The binder covers a largely helical surface of its target, where leucine, phenylalanine and tyrosine side chains lie among charged residues. The target is an HTH araC/xylS-type domain-containing protein from Lachnoclostridium sp. An169, and the binder is a three-helix minibinder of 75 residues.

Target sequence: MLSCIQNGDTSRLRDLLLGPQNHLNEGHLAEKMQDIDSVNALLYTALLDFAERVSQHKTPQGMSYEIYESIQFINQNVNRKIRVDDVARHANLSRSSLNRKFKSELGFDVSRFIMRCKLEEAKRLLTYSDRSLSEISSYLCFSSQAYFQNVFKKQYGITPLNYRNKTIIS

Starting binder sequence: MTLREIFQDHYDRLVIVKELLEKQGKEDTKLYKMVAAQIKDLKEYLDMGLTEAEFLIMVGSVYNTNKPIMKVLLQ

The two are predicted to dock like this:
Amino acid sequence: MLSCIQNGDTSRLRDLLLGPQNHLNEGHLAEKMQDIDSVNALLYTALLDFAERVSQHKTPQGMSYEIYESIQFINQNVNRKIRVDDVARHANLSRSSLNRKFKSELGFDVSRFIMRCKLEEAKRLLTYSDRSLSEISSYLCFSSQAYFQNVFKKQYGITPLNYRNKTIIS
Amino acid sequence: MTLREIFQDHYDRLVIVKELLEKQGKEDTKLYKMVAAQIKDLKEYLDMGLTEAEFLIMVGSVYNTNKPIMKVLLQ
Repeated sequence: MLSCIQNGDTSRLRDLLLGPQNHLNEGHLAEKMQDIDSVNALLYTALLDFAERVSQHKTPQGMSYEIYESIQFINQNVNRKIRVDDVARHANLSRSSLNRKFKSELGFDVSRFIMRCKLEEAKRLLTYSDRSLSEISSYLCFSSQAYFQNVFKKQYGITPLNYRNKTIIS
Repeated sequence: MTLREIFQDHYDRLVIVKELLEKQGKEDTKLYKMVAAQIKDLKEYLDMGLTEAEFLIMVGSVYNTNKPIMKVLLQ
């Protein structure tokens, strides 16, 4: 909201918030903004604007549509066992074609990308929940807690427990 | 608009929110602590020299952190 006003494009911001789909959300939004102070309204609109802008974001230059869709699929399924074949099937590519495209466009293979997505979600769970390391490992479908701790430390240079101790919100 | 710019805008807005919550004396609330933690994560991402493809990884993390914030905000 404030960012669009600062950029001088208030009509485009209104269209994103108040378009046809937002007609149903407009009534809910108006009610919530009357019931909360201006700070909470700023937070509410910032959260919605982030989601809307990401949803409308174009495929990055130099990235094929199949790779962009594969990344979205992986991010949406980090709490499941994700095999390279599952990603290939989603992208309608052979395993070998998918890996070739990931290497050429991103510089690393699909398996490494899946691991990184799971580890980013692990950081979030360590910060925002009280789940044990065992529960996080199981939730993210790592083969063992020991393996989870090892790959987490290799990726971030710090153990999951030490990361939690620095960041947890309760 | 690049993903980096989208993340930067989100960071900038949350910093304003955090500062306003401080002026209201709300530093002890769960909402404030969640907003402050998201700001810290966003700053880390913005400072890491990430490619646009790497920002796509972080989209999931940011979205999944924004959801609990929204839940607390709306109760």

All structures and binding effects here come from computation, and only experiments could confirm them. Each variant is made from, and compared with, the best design so far, called the incumbent.

What does R13E do in binder helix 1, where Arg13 touches target Ala46, forms a salt bridge with target Asp49 and lies near the like charge of target Arg53?

Predicted affinity hardly moves, so the starting design stays. Glu13 still touches Ala46 and now pairs with Arg53, but sits close to Asp49. Exchanging one attraction and repulsion for another may roughly cancel out.

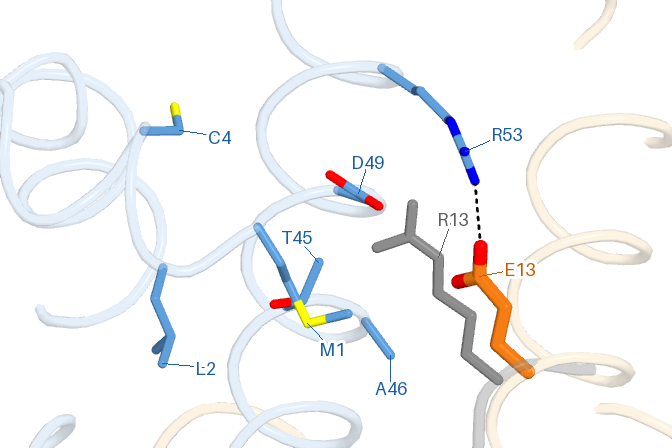
R13E beside target Ala46, Asp49 and Arg53, with the old side chain gray, the new one orange and target residues blue. Throughout, dashed lines are the polar contacts of just the one model drawn; the discussion ignores those that don't recur across predictions.

Binder Leu74, in helix 3, rests against target Lys32 and Tyr44 and makes a backbone hydrogen bond to Lys32. How does L74F fare?

It is predicted to be harmless but no better, and is not kept. Phe74 retains the hydrogen bond and the Tyr44 contact but stops packing against Lys32, so the ring seems to add little.

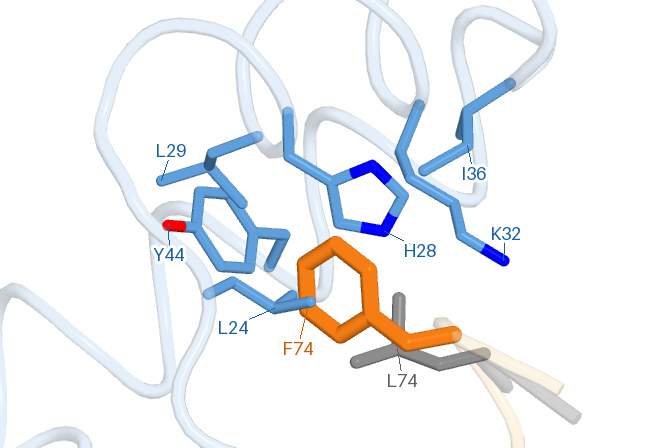
L74F with target Lys32 and Tyr44.

What if helix 3 takes both V62Y, where binder Val62 touches target Phe50, and L74Q, at the leucine beside target Lys32 and Tyr44?

The prediction is about level, leaving the incumbent in place. Tyr62 still meets Phe50, Gln74 has no lasting target contact, and binder Leu20, Gln24 and Ser61 gain packing. Leu74 may be dispensable, though the other changes could mask its loss.

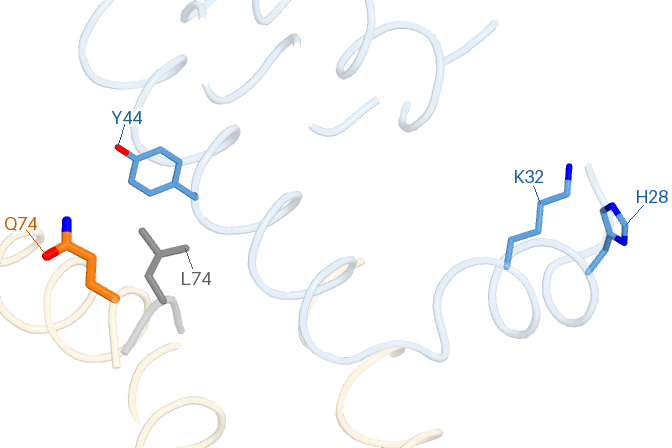
L74Q with target His28, Lys32 and Tyr44.

Binder Met48 in helix 2 has no consistent target partner, while Glu54 in helix 3 forms a salt bridge with target Arg116. What follows from M48L with E54I?

Predicted binding is much the same, and neither substitution is retained. Leu48 stays out of the interface, and Ile54 leans on target Phe108. Binder Asn64 loses its hydrogen bond to target Glu121, while the binder's C-terminus gains contacts. New packing may offset the lost polar interactions.

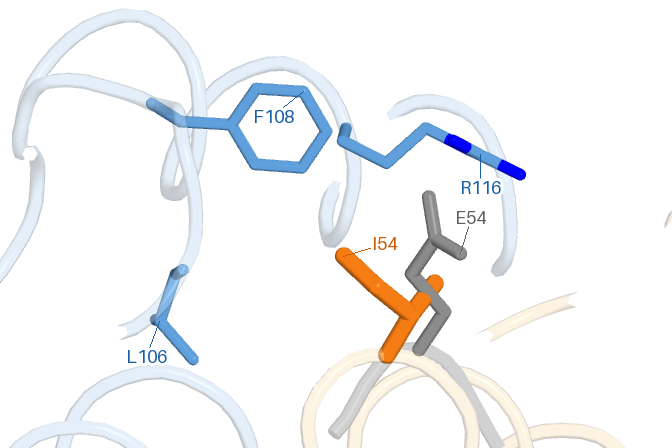
E54I with target Leu106, Phe108 and Arg116.

In helix 3, binder Tyr63 grazes target Phe50 and Ala51, and binder Ile69 lies against target Leu43 and Leu47. How do Y63E and I69E perform together?

The variant comes out ahead in the prediction and becomes the incumbent. Glu63 only brushes target Phe50 and Val54, as Glu69 does Leu47. Elsewhere, binder Met34 reaches target Ile169, and binder Asp41 hydrogen-bonds to target Tyr128. Better seating of helix 2 might contribute, but the local contacts do not explain the gain, and neither substitution can be credited alone.

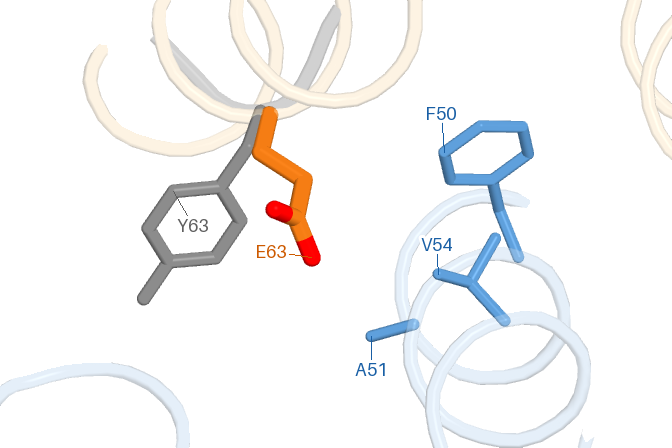
Y63E with target Phe50, Ala51 and Val54.

What happens with V17E and A53V, given that binder Val17 in helix 1 nestles against target Leu42 and Leu43, and binder Ala53 in helix 3 skims target Met63 and Leu106?

Predicted affinity decreases sharply, and both are discarded. The variant cannot be placed reliably on the target, so its contacts are unknown. Putting a carboxylate against leucines is a plausible cause, although the bulkier Val53 may share the blame.

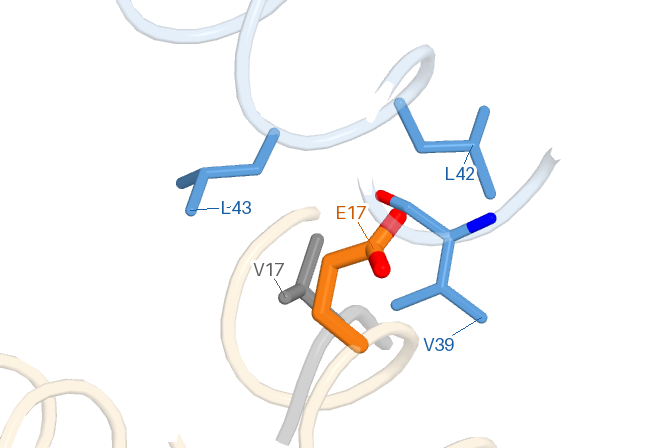
V17E, with the variant overlaid on the earlier design's pose, near target Val39, Leu42 and Leu43.

Binder Leu3, early in helix 1, contacts target His57. What is the effect of L3I?

It is predicted to impair binding, so leucine stays. Ile3 still contacts His57, and binder Tyr45 gains packing against target Glu120, so the contacts do not account for the decline. Isoleucine's branching near the backbone may suit this helix less well.

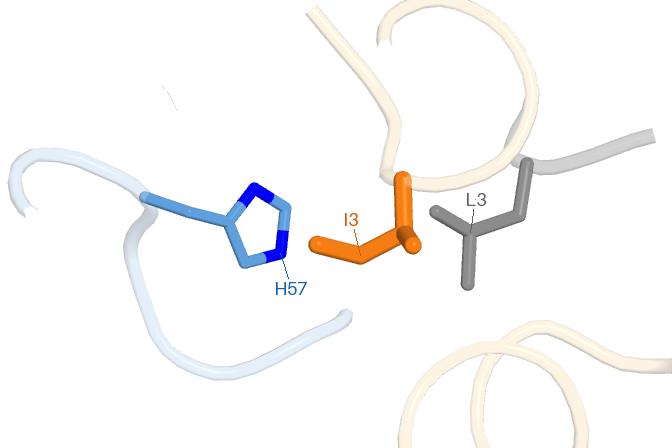
L3I beside target His57.

Binder Ser61 lightly touches target Glu120 and Arg124, while Met70, also in helix 3, fits against target Tyr44, Leu47 and Leu48. Where do S61E and M70Y leave the design?

It comes out far behind in the prediction, and the incumbent stands. Glu61 packs against Arg124 but approaches the like charge of target Glu121, and Tyr70 keeps only Leu47. The binder shifts, losing the contacts that its Met34 and Asp41 had gained. Charge repulsion, a rigid ring replacing flexible methionine, or both could be responsible.

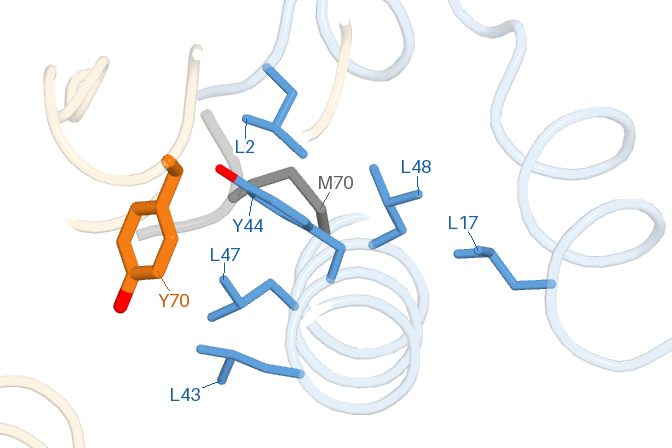
M70Y with target Tyr44, Leu47 and Leu48.

How does the interface respond to I57E, where binder Ile57 in helix 3 sits among target Phe113, Arg116, Cys117 and Glu120?

The substitution is predicted to be very harmful and is dropped. Glu57 keeps those contacts except Glu120 and adds a salt bridge with Arg116. That pairing probably cannot repay the cost of stripping water from a charge in a partly nonpolar site.

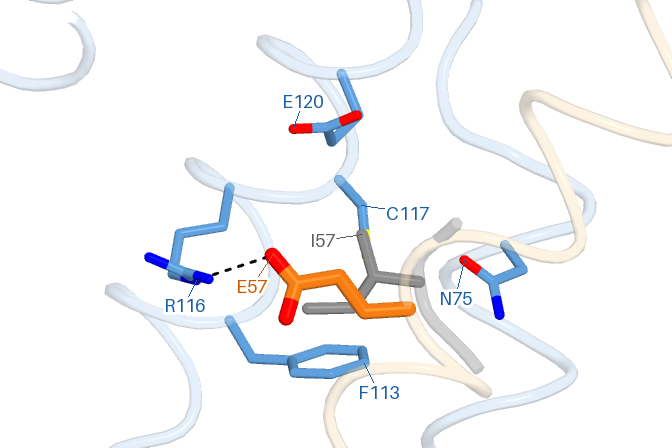
I57E with target Phe113, Arg116, Cys117 and Glu120.

Near the start of helix 3, binder Glu52 touches target Pro60, and binder Glu54 pairs with target Arg116. What comes of E52W with E54S?

A large decrease in predicted affinity rules the pair out. Trp52 spreads across target His57, Lys58, Thr59 and Pro60, while Ser54 scarcely reaches Arg116. The binder moves, and its Gln38 loses a backbone hydrogen bond to target Tyr128. The E54I variant gave up the same salt bridge without penalty, so tryptophan's bulk or serine's small size seems a likelier cause.

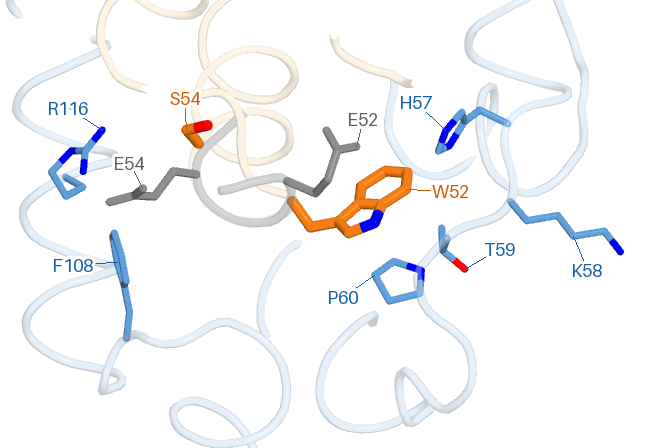
E52W and E54S with target His57, Lys58, Thr59, Pro60 and Arg116.

What does L73N do late in helix 3, where binder Leu73 lies against target Asn40, Leu43 and Tyr44?

This variant falls behind in the prediction and is set aside. Asn73 finds no stable partner, the binder changes position, and its Met70 leaves target Tyr44 and Leu47. Leucine likely anchors this end of the helix in a way that polar asparagine cannot.

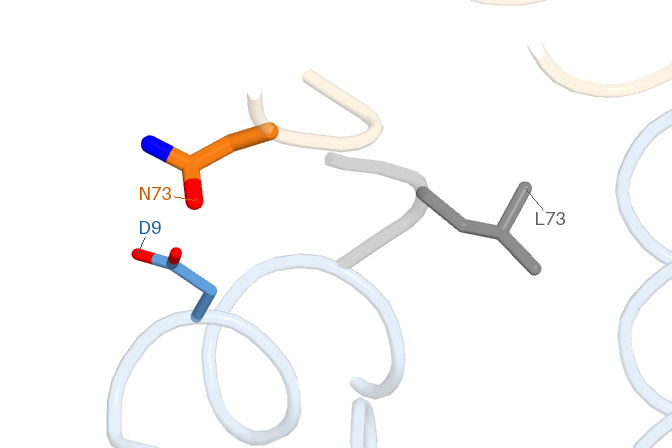
L73N, with the previous binder overlaid on the new pose and target Asp9 drawn.

Binder Asp41 in helix 2 hydrogen-bonds to target Tyr128. How does D41T compare?

It is predicted to be harmless, without any gain, so aspartate remains. Thr41 loses touch with the target, but binder Met34 makes a backbone hydrogen bond to Tyr128, which may compensate.

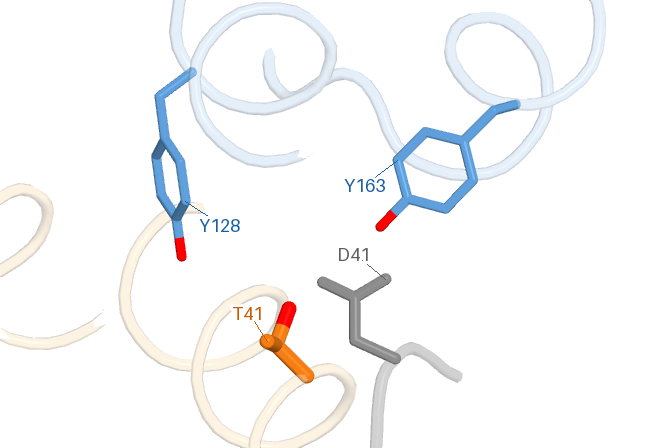
D41T with target Tyr128 and Tyr163.

What does R13E do in the incumbent carrying Y63E and I69E, where binder Arg13 still touches target Ala46, pairs with target Asp49 and lies near target Arg53?

This time it is predicted to improve binding, and it is carried forward. Glu13 again touches Ala46 and pairs with Arg53 while lying near Asp49. Binder Ile6 also gains target Val54, and binder Ala37 makes a backbone hydrogen bond to target Tyr128. The same charge swap was neutral earlier, so its value appears to depend on the rest of the binder.

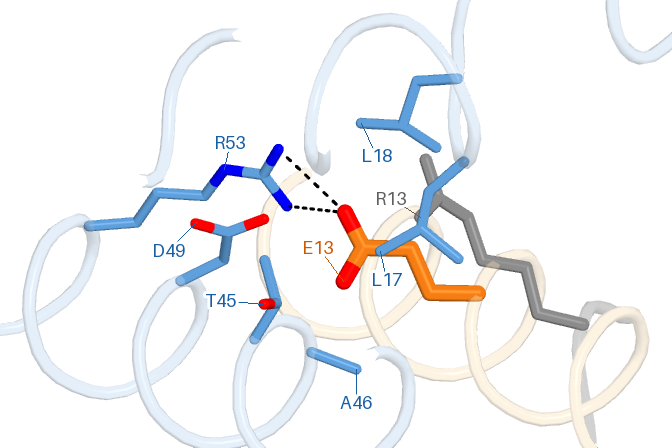
R13E with target Leu17, Ala46, Asp49 and Arg53.

Binder Met58, within helix 3, rests on target Glu120. What is the result of M58P?

Predicted binding is severely impaired, and methionine is retained. Pro58 makes only glancing contact with Glu120, and binder Glu13 loses its salt bridge with target Arg53. Proline lacks the backbone amide hydrogen that a helix relies on, so it probably distorts this stretch of the interface.

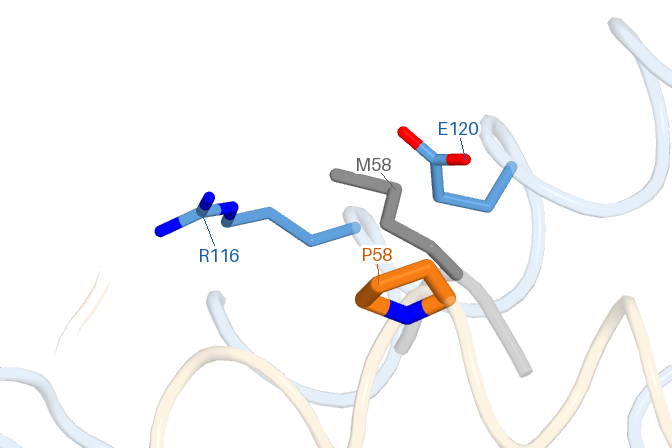
M58P with target Arg116 and Glu120.

How does H10R fare in helix 1, where binder His10 is tucked against target Leu47 and Phe50?

It trails the incumbent by a wide margin in the prediction and is rejected. Arg10 touches target Ala46 and Phe50 and hydrogen-bonds to the Ala46 backbone, but gives up Leu47. Binder Val17 also loses target Leu42. A long, charged side chain seems to fit this nonpolar patch less well than a compact ring.

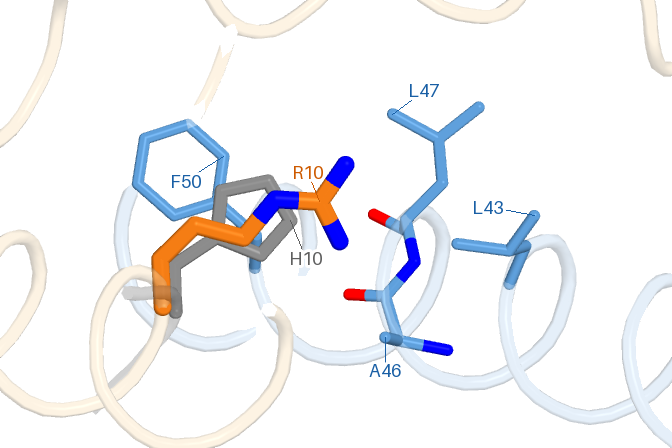
H10R with target Leu43, Ala46, Leu47 and Phe50.

In helix 3, binder Ser61 just reaches target Glu120 and Arg124, and binder Pro68 has no regular target contact. What do S61A and P68D do together?

Predicted affinity increases, and both join the incumbent. Ala61 packs against Glu120 and Arg124, and Asp68 forms a salt bridge with Arg124. Binder Glu54 exchanges its salt bridge with target Arg116 for contact with target Phe108. Closer packing, the new charge pair and a steadier helix with alanine added and proline removed could all contribute, but their shares cannot be separated.

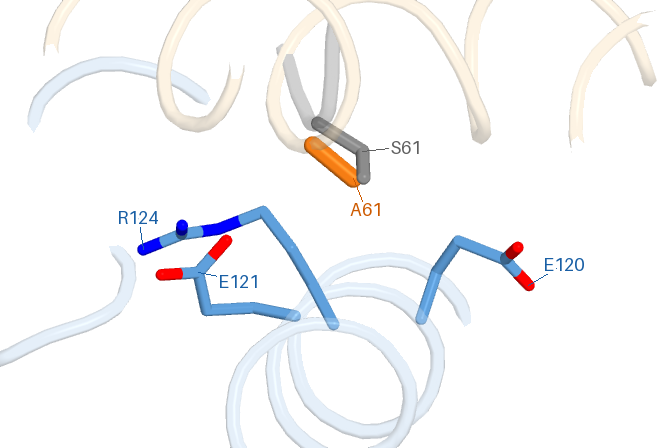
S61A with target Glu120, Glu121 and Arg124.

Binder Leu74, near the C-terminus, now rests against only target Tyr44. What does L74V change?

Predicted affinity is essentially unchanged, and leucine stays. The shorter Val74 hardly reaches Tyr44. Together with the phenylalanine and glutamine variants, this suggests a tolerant position at the edge of the interface.

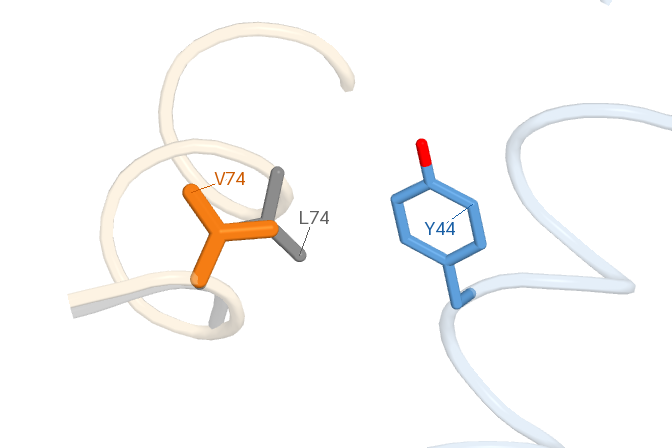
L74V beside target Tyr44.

The best design overall carries R13E, S61A, Y63E, P68D and I69E. It comes out far ahead of the starting design in the prediction, and its interface is modelled with confidence.

Final binder sequence: MTLREIFQDHYDELVIVKELLEKQGKEDTKLYKMVAAQIKDLKEYLDMGLTEAEFLIMVGAVENTNKDEMKVLLQ

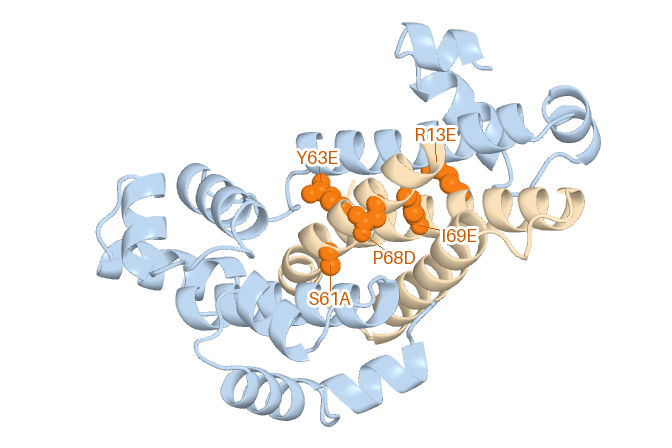
The whole final complex, with the target pale blue, the binder pale orange and side chains that differ from the start as orange spheres.

For this target, the predictions favor a binder that covers the nonpolar patches with well-fitting, uncharged side chains. In binder helix 1, that means leucine at position 3 against target His57, compact histidine at 10 against target Leu47 and Phe50, and probably a small hydrophobic residue at 17 against target Leu42 and Leu43. In helix 3, it means isoleucine at 57 against target Phe113 and Cys117, a helix-compatible residue at 58, and leucine at 73, probably with methionine at 70, around target Tyr44.

The favored design also pairs binder Glu13 with target Arg53 and binder Asp68 with target Arg124, and has a small alanine at 61 and glutamates at 63 and 69. Glu13 is predicted to help only after Y63E and I69E, and the others are supported only as pairs. Binder positions 41 and 74 appear more forgiving.

The predictions disfavor a charged side chain at binder position 10 or 57, even with a new polar bond, as well as isoleucine at 3, proline at 58 and asparagine at 73. They also argue against V17E with A53V, S61E with M70Y, and E52W with E54S, although the responsible member of each pair is uncertain.